# Mutational analysis of an antibody Fv against a phage tail protein

The target is a phage tail protein, possibly a single domain of it. Its binding site spans several strands and adjoining loops, and mixes hydrophobic and polar side chains.

Target sequence: MSFSINRTVSVLRTTDTGIPLSPESEDISLTFKVSGLTISEAGNMAVVMVSADAGATYQFFENANIADPSVTSLEGAEKYIRTTSKYQ

Starting Fv: VH: QVQLQQWGAGLLKPSETLSLTCAVYGVSISNYSWYWIRQPPGKGLEWIGEIRQSGSINYNPSLKSRVTISVDTSKNQFSLKLSSVTAADTAVYYCARAKYLDSGTYINAFAIWGQGTMVTVSS VL: DIQMTQSPSSLSASVGDRVTITCRASQSIDSDLNWYQQKPGKAPKLLIYAAYYLESGVPSRFSGSGSGTDFTLTISSLQPEDFATYYCQQYDWGRYTFGQGTKLEIK

This is the structural model for those sequences.
């Protein structure tokens, strides 16, 4: 299970000889999934993975805070994360 | 116990390159995320950049054209270079490590700090 | 960029007082806020991470609260060793910004 958002990012460009060009802004679709959940007295954190290729490959993005103590599953963590400001 | 020791030249002339090194004791540098932060005298803190456990490097956009962070895993050290310095780059420079939970989960907070290095850029 | 504004810039208080320091973000940062204490000539020390978790070894008189844009650091009973400058710091997708600091002086 996963969800996607559109973000405007700055794309750094170079010639094939390494000469930097002016950056450009680009709208991209980022797909996220929660791959792990840590619950402890020191913090509740979701392991968030990101894909820029529509879910074909994923890399680690961040450990996101889970402020809702009722969240106990990966599906629940994904639903929670989708409601936070950073992922809208 | 994890300890950070930092060093580098403390007095520079304008246009020179600032070069600082942070040595890591107690853990392998490749297993953690590391930062550089600076503080001009009498002023607040400014994040310079990070090197993540994955090897990804991210810089403060305001400094990106002049800053390089690198790591030497064989020496368990990471470094900061800041080119074309001016008086505005006078600050105490700190290296730092991310917060980690007992489970090994990374937290985006600066939990362990080096002792700081005062760098003065004179005329 | 997200700006962090602390209030007050400085304050004076007596030992035993309840002290509150606030931090406002220019846009919502959910709970992605940390608090630091810095004494003169020393590196900052992490007090609170993720808005309200107390760092190991930090006295329980320190607490954090808030979410979204408005955050508070509270010292429930001020001690002489709490004289310091306090900073909030947010993080958002690889960007880290500090507040300008709040200097706490003991009367």
């Amino acid at each position: 299970m996963s969800f996607s958002i559109n973000r405007t990012v700055s794309v750094l460009r170079t010639t094939d000889t390494g000469i930097p060009l002016s950056p450009e802004s680009e709208d991209i679709s980022l797909t996220f999934k929660v791959s792990g959940l840590t619950i402890s007295e020191a913090g509740n954190m979701a392991v968030v993975m990101v894909s820029a290729d529509a879910g074909a490959t994923y890399q680690f993005f961040e450990n996101a805070n889970i402020a809702d103590p009722s969240v106990t599953s990966l599906e629940g963590a994904e639903k929670y994360i989708r409601t936070t400001s950073k992922y809208q | 116990q994890v300890q950070l020791q930092q060093w580098g030249a403390g007095l520079l002339k304008p246009s020179e390159t600032l070069s600082l090194t942070c040595a890591v004791y107690g853990v392998s540098i490749s297993n953690y995320s590391w930062y550089w932060i600076r503080q001009p005298p009498g002023k607040g803190l400014e994040w310079i950049g990070e090197i993540r456990q994955s090897g990804s490097i991210n810089y403060n956009p305001s400094l990106k054209s002049r800053v390089t962070i690198s790591v030497d895993t064989s020496k368990n050290q990471f470094s900061l270079k800041l080119s074309s310095v001016t008086a505005a780059d006078t600050a105490v420079y700190y290296c730092a490590r991310a917060k980690y939970l007992d489970s090994g989960t990374y937290i985006n907070a600066f939990a362990i700090w080096g002792q700081g290095t005062m760098v003065t850029v004179s005329s | 960029d997200i700006q962090m504004t602390q209030s007050p810039s400085s304050l004076s208080a007596s030992v035993g007082d309840r002290v509150t320091i606030t931090c406002r973000a220019s846009q919502s940062i959910d709970s992605d806020l940390n608090w630091y204490q810095q004494k003169p000539g020393k590196a900052p020390k992490l007090l609170i991470y993720a808005a309200y978790y107390l760092e190991s070894g930090v006295p329980s008189r320190f607490s954090g609260s808030g979410s979204g844009t408005d955050f508070t650091l509270t010292i429930s009973s001020l001690q002489p060793e709490d004289f310091a400058t306090y900073y909030c710091q947010q993080y958002d997708w690889g960007r880290y910004t500090f507040g300008q600091g709040t200097k706490l002086e003991i009367k």

The prefixes H: and L: mark the binder's heavy and light chains, and unprefixed residues belong to the target. Numbering is sequential along each chain. Every structure and outcome here comes from computation rather than measurement. Each design adds a mutation to the current lead, initially the starting Fv.

## 1. L:Y52M

L:Y52M is predicted to be tolerated, ranking about level with the starting Fv, which remains the current lead. The CDR-L2 tyrosine only grazes A67, and methionine makes no stable contact, so little seems to be at stake here. H:L101 loses A42 and L:D32 approaches the like-charged E62, without evident net cost.

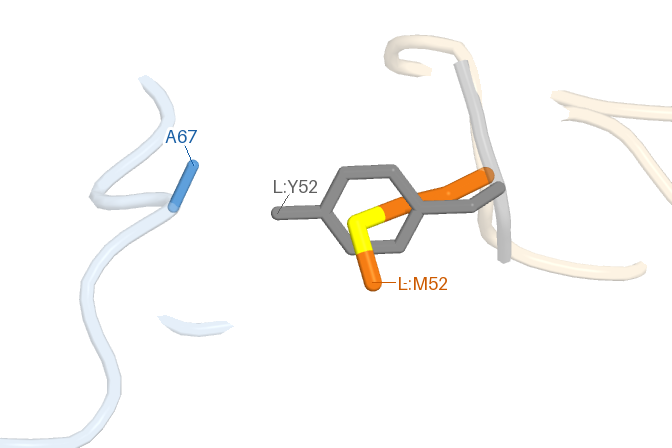
L:Y52M near A67, with the old side chain gray, the new one orange and target residues blue. Here and below, any dashes link polar atoms that lie close in one sampled model; the text goes by what most predictions agree on, which may be fewer bonds.

## 2. L:Y53M

L:Y53M is predicted to be severely damaging. The CDR-L2 tyrosine rests against A42 and G43 and hydrogen-bonds to the N44 backbone, whereas the mutant cannot be placed reliably. Methionine lacks both the ring and the hydroxyl, which probably explains the loss.

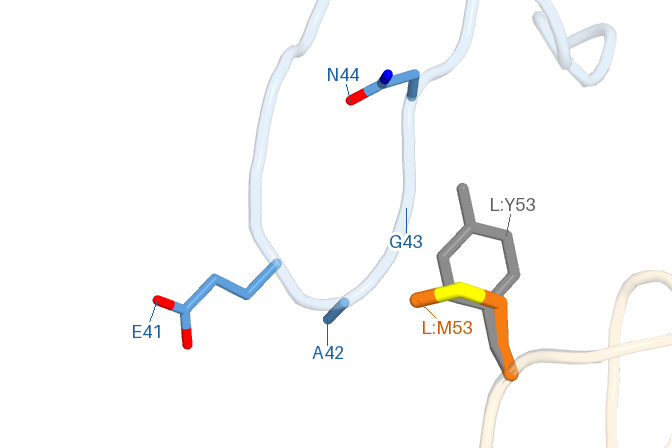
L:Y53M, overlaid on the earlier pose, with E41, A42, G43 and N44.

## 3. L:G94F

L:G94F is superior by the score and enters the current lead. The CDR-L3 glycine has no persistent contact, while phenylalanine reaches F61. Burying two aromatic surfaces against each other is the likely benefit.

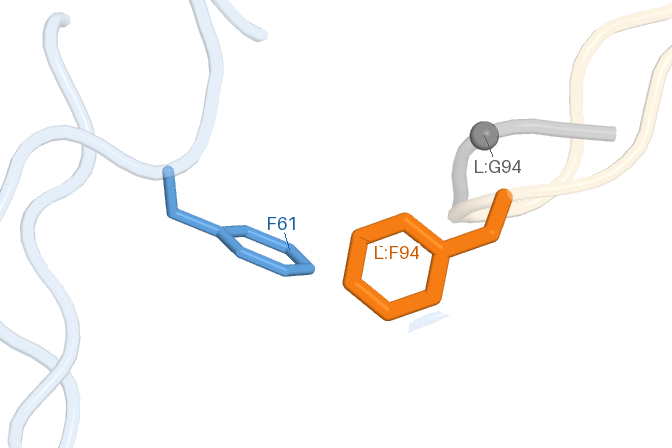
L:G94F beside F61.

## 4. L:S31T

L:S31T is predicted to be strongly advantageous and is carried forward. This CDR-L1 residue hydrogen-bonds to N65 both before and after, and L:Y52 now bonds to N65 too. Threonine's extra methyl may restrict the hydroxyl's movement and help organize the polar network.

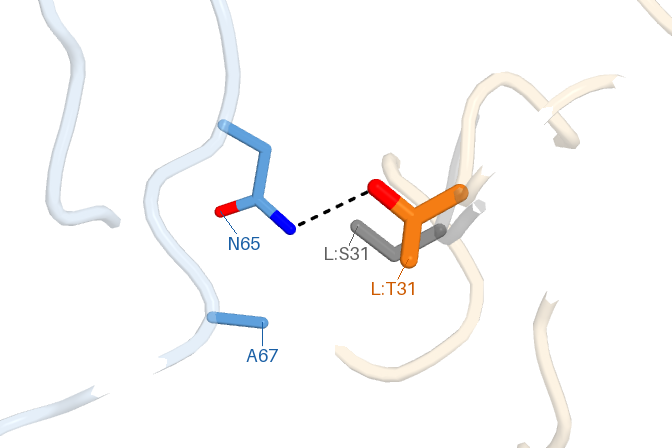
L:S31T with N65 and A67.

## 5. L:A50D

By the score, L:A50D is far inferior to the current lead. The small CDR-L2 alanine sits against N65, and the aspartate design yields no dependable binding geometry. A larger, charged group plausibly crowds N65 and is costly to bury.

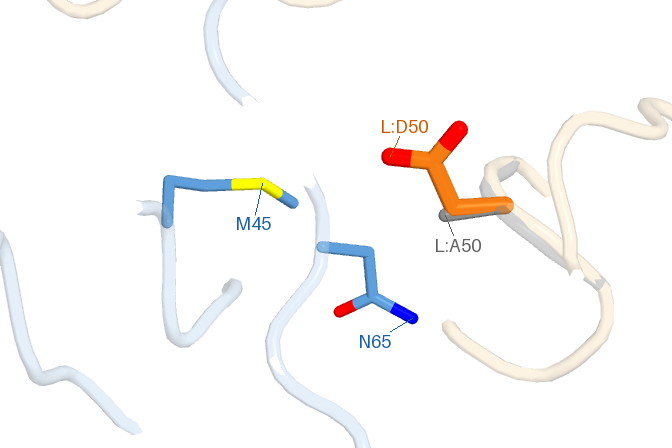
L:A50D, overlaid on the earlier pose, with M45 and N65.

## 6. H:L101Y

H:L101Y is predicted to be highly damaging. The CDR-H3 leucine contacts A42, but with tyrosine the arrangement of the complex is uncertain. The ring may be too bulky, although no reliable contacts are available to confirm this.

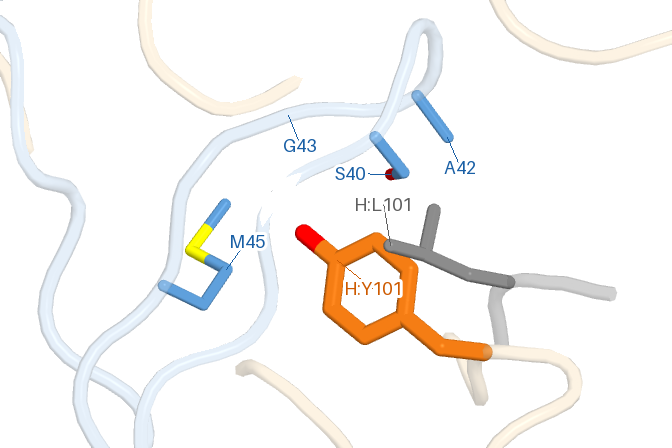
H:L101Y with S40, A42, G43 and M45.

## 7. L:T31V

The L:T31V design is markedly inferior by the score. Valine touches N65 and A67 but cannot form threonine's hydrogen bond to N65. The bonds from L:Y52 to N65 and from L:D30 to the K86 backbone also disappear. L:D32 gains a bond to N65 and moves clear of E62, without making up the deficit. Because valine and threonine are nearly identical in shape, the hydroxyl appears decisive.

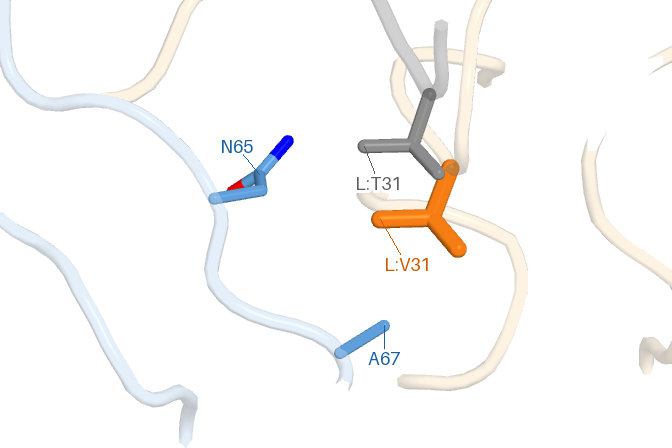
L:T31V with N65 and A67.

## 8. L:Y53M

L:Y53M, now in the L:S31T + L:G94F background, is again predicted to be severely damaging. Here tyrosine contacts A42, G43 and M45 and hydrogen-bonds to N65 and the N44 backbone. Methionine retains only A42. H:L101 also loses A42, H:T105 loses M45, and L:Y49 loses its bond to the A42 backbone, suggesting that the tyrosine helps seat both chains.

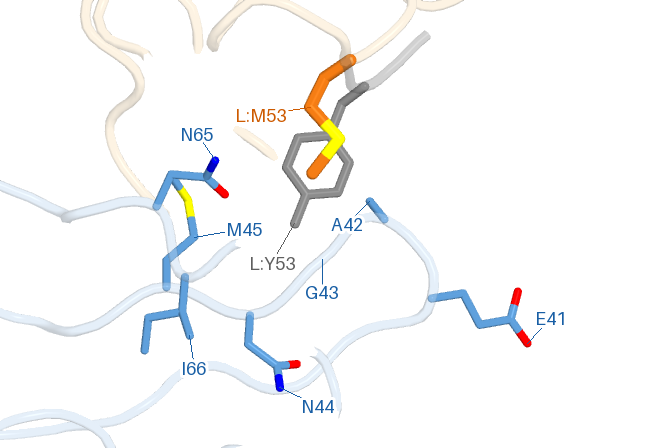
L:Y53M with A42, G43, N44, M45 and N65.

## 9. L:D30W

L:D30W gives a far inferior design by the score. The CDR-L1 aspartate lies against T84 and S85, hydrogen-bonding to the S85 side chain and the backbone of S85 and K86. No trustworthy pose emerges for tryptophan, whose large ring is unlikely to replace a compact hydrogen-bond acceptor at this loop.

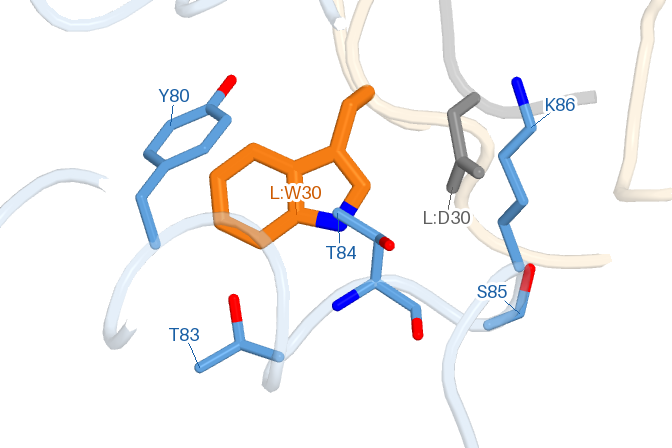
L:D30W with Y80, T83, T84, S85 and K86.

## 10. L:Y49V

The framework mutation L:Y49V is predicted to be very damaging. Tyrosine touches A42 and hydrogen-bonds to its backbone, while valine, apparently too short, makes no lasting contact. The heavy chain also loosens, with H:L101 leaving A42 and H:T105 leaving M45 and N63.

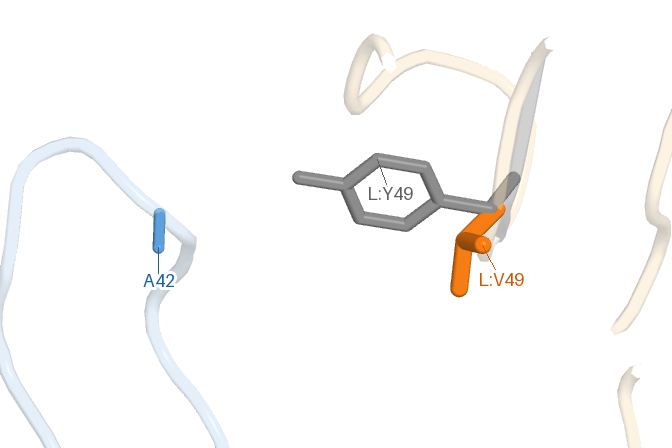
L:Y49V beside A42.

## 11. L:D92F

L:D92F is predicted to be advantageous and joins L:S31T + L:G94F in the current lead. The CDR-L3 aspartate only brushes K86, despite their opposite charges. Phenylalanine lies against both S85 and K86, perhaps exploiting the hydrocarbon portion of the lysine while L:D32 supplies the salt bridge.

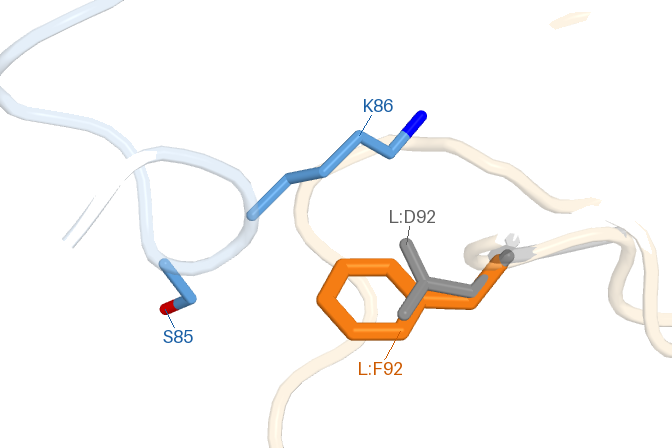
L:D92F with S85 and K86.

## 12. L:W93Y

L:W93Y is greatly inferior by the score. The CDR-L3 tryptophan nestles among I5, R7, L30, F61 and K86 and hydrogen-bonds to the K86 backbone. Tyrosine holds none of these contacts, and the pose shifts. H:L101 moves from A42 to N63, while H:T105 exchanges its packing against M45 and N63 for an F60 contact and a hydrogen bond to N63. The larger indole appears to anchor the Fv in a way that tyrosine cannot.

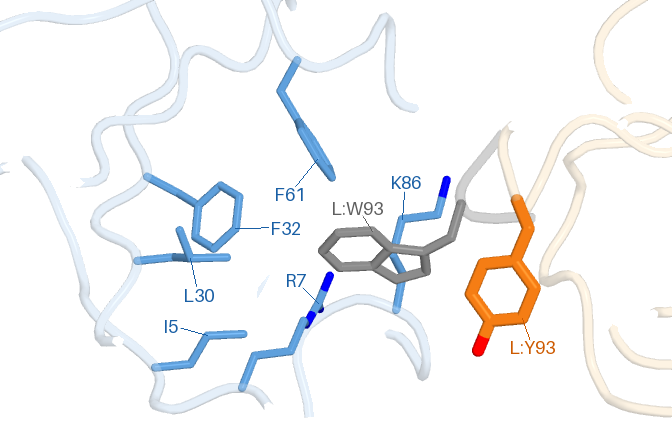
L:W93Y with I5, R7, L30, F32, F61 and K86.

## 13. L:Y53P

L:Y53P is predicted to be damaging. Proline merely skims A42 and M45, giving up tyrosine's broad packing and its bonds to N44 and N65. H:L101 and H:T105 change contacts as in design 12. As with methionine, loss of the ring and hydroxyl is the likely cause, though the contacts do not explain why the penalty is smaller.

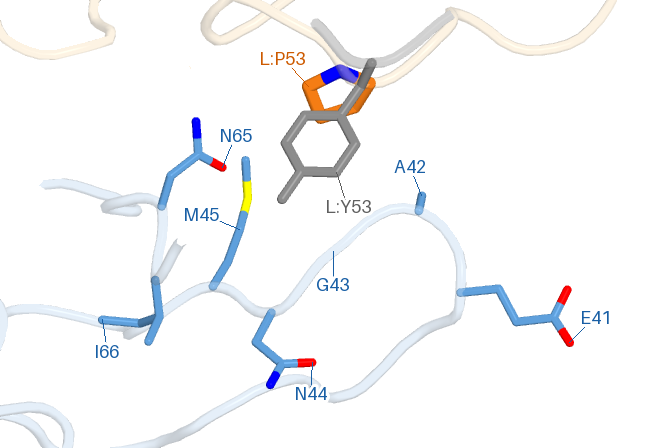
L:Y53P with A42, G43, N44, M45 and N65.

## 14. H:Y106W

By the score, H:Y106W is inferior to the current lead. At this CDR-H3 position, both residues contact F60 and hydrogen-bond to N63 through their own backbone. The unchanged contacts leave the decline unexplained.

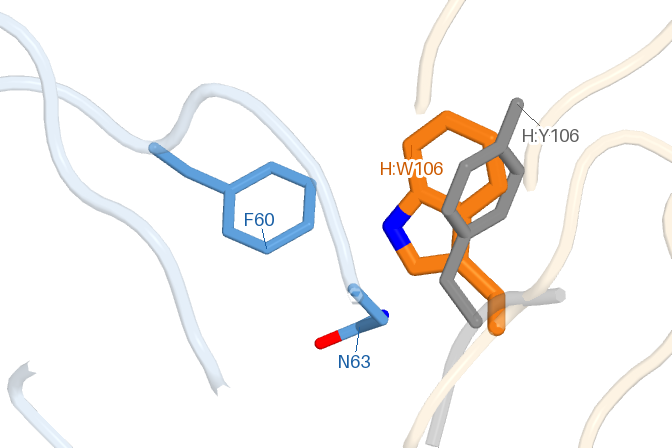
H:Y106W with F60 and N63.

## 15. H:L101Y

Repeated with L:D92F present, H:L101Y is still predicted to be highly damaging. Tyrosine keeps leucine's contact with A42 and adds M45, but H:T105 loses M45. The ring may displace its neighbor, so its added contact need not mean a better fit.

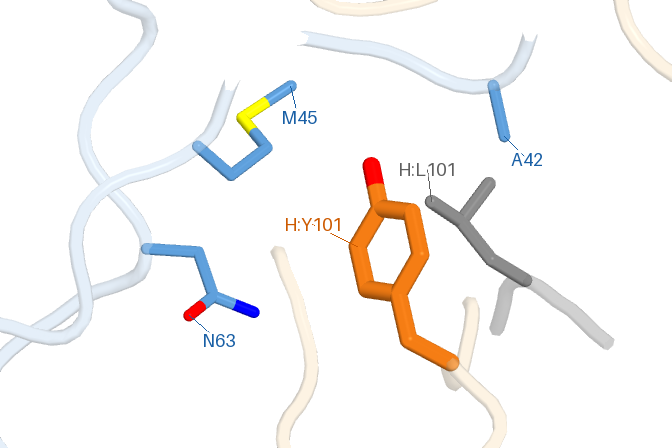
H:L101Y with A42, M45 and N63.

## Final design

The best design is L:S31T + L:D92F + L:G94F, reached in design 11. It is far superior to the starting Fv by the score, and its interface is predicted with confidence.

Final sequence: VH: QVQLQQWGAGLLKPSETLSLTCAVYGVSISNYSWYWIRQPPGKGLEWIGEIRQSGSINYNPSLKSRVTISVDTSKNQFSLKLSSVTAADTAVYYCARAKYLDSGTYINAFAIWGQGTMVTVSS VL: DIQMTQSPSSLSASVGDRVTITCRASQSIDTDLNWYQQKPGKAPKLLIYAAYYLESGVPSRFSGSGSGTDFTLTISSLQPEDFATYYCQQYFWFRYTFGQGTKLEIK

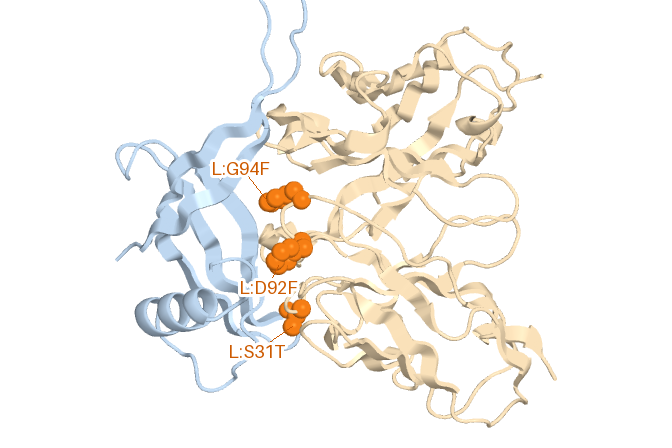
The final complex, with the target pale blue, the binder pale orange and the side chains that differ from the start as orange spheres.

## What the target wants from a binder

The predictions favor an aromatic CDR-L3, with L:W93 in the patch around I5, L30 and F61, flanked by L:F92 against S85 and K86 and by L:F94 against F61. In CDR-L1, the modelled interface uses the compact acidic side chains of L:D30, for the S85–K86 backbone, and L:D32, for the charge of K86.

Around N65, the predictions favor hydroxyl groups, supplied by L:T31, L:Y52 and L:Y53, together with a small residue at L:A50. At L:T31, threonine is preferred to both serine and valine. The A42 loop is best served by the rings and hydroxyls of L:Y49 and L:Y53, while H:L101, H:T105, H:Y106 and H:I107 together cover A42, M45, F60 and N63.

The predictions disfavor removing the hydroxyl at L:T31, replacing the tyrosines at L:Y49 or L:Y53, and shrinking L:W93. They also argue against aspartate at L:A50 and against larger aromatic side chains at L:D30, H:L101 or H:Y106. In these designs, new rings help where the original residue makes little contact, and hurt where it is already engaged.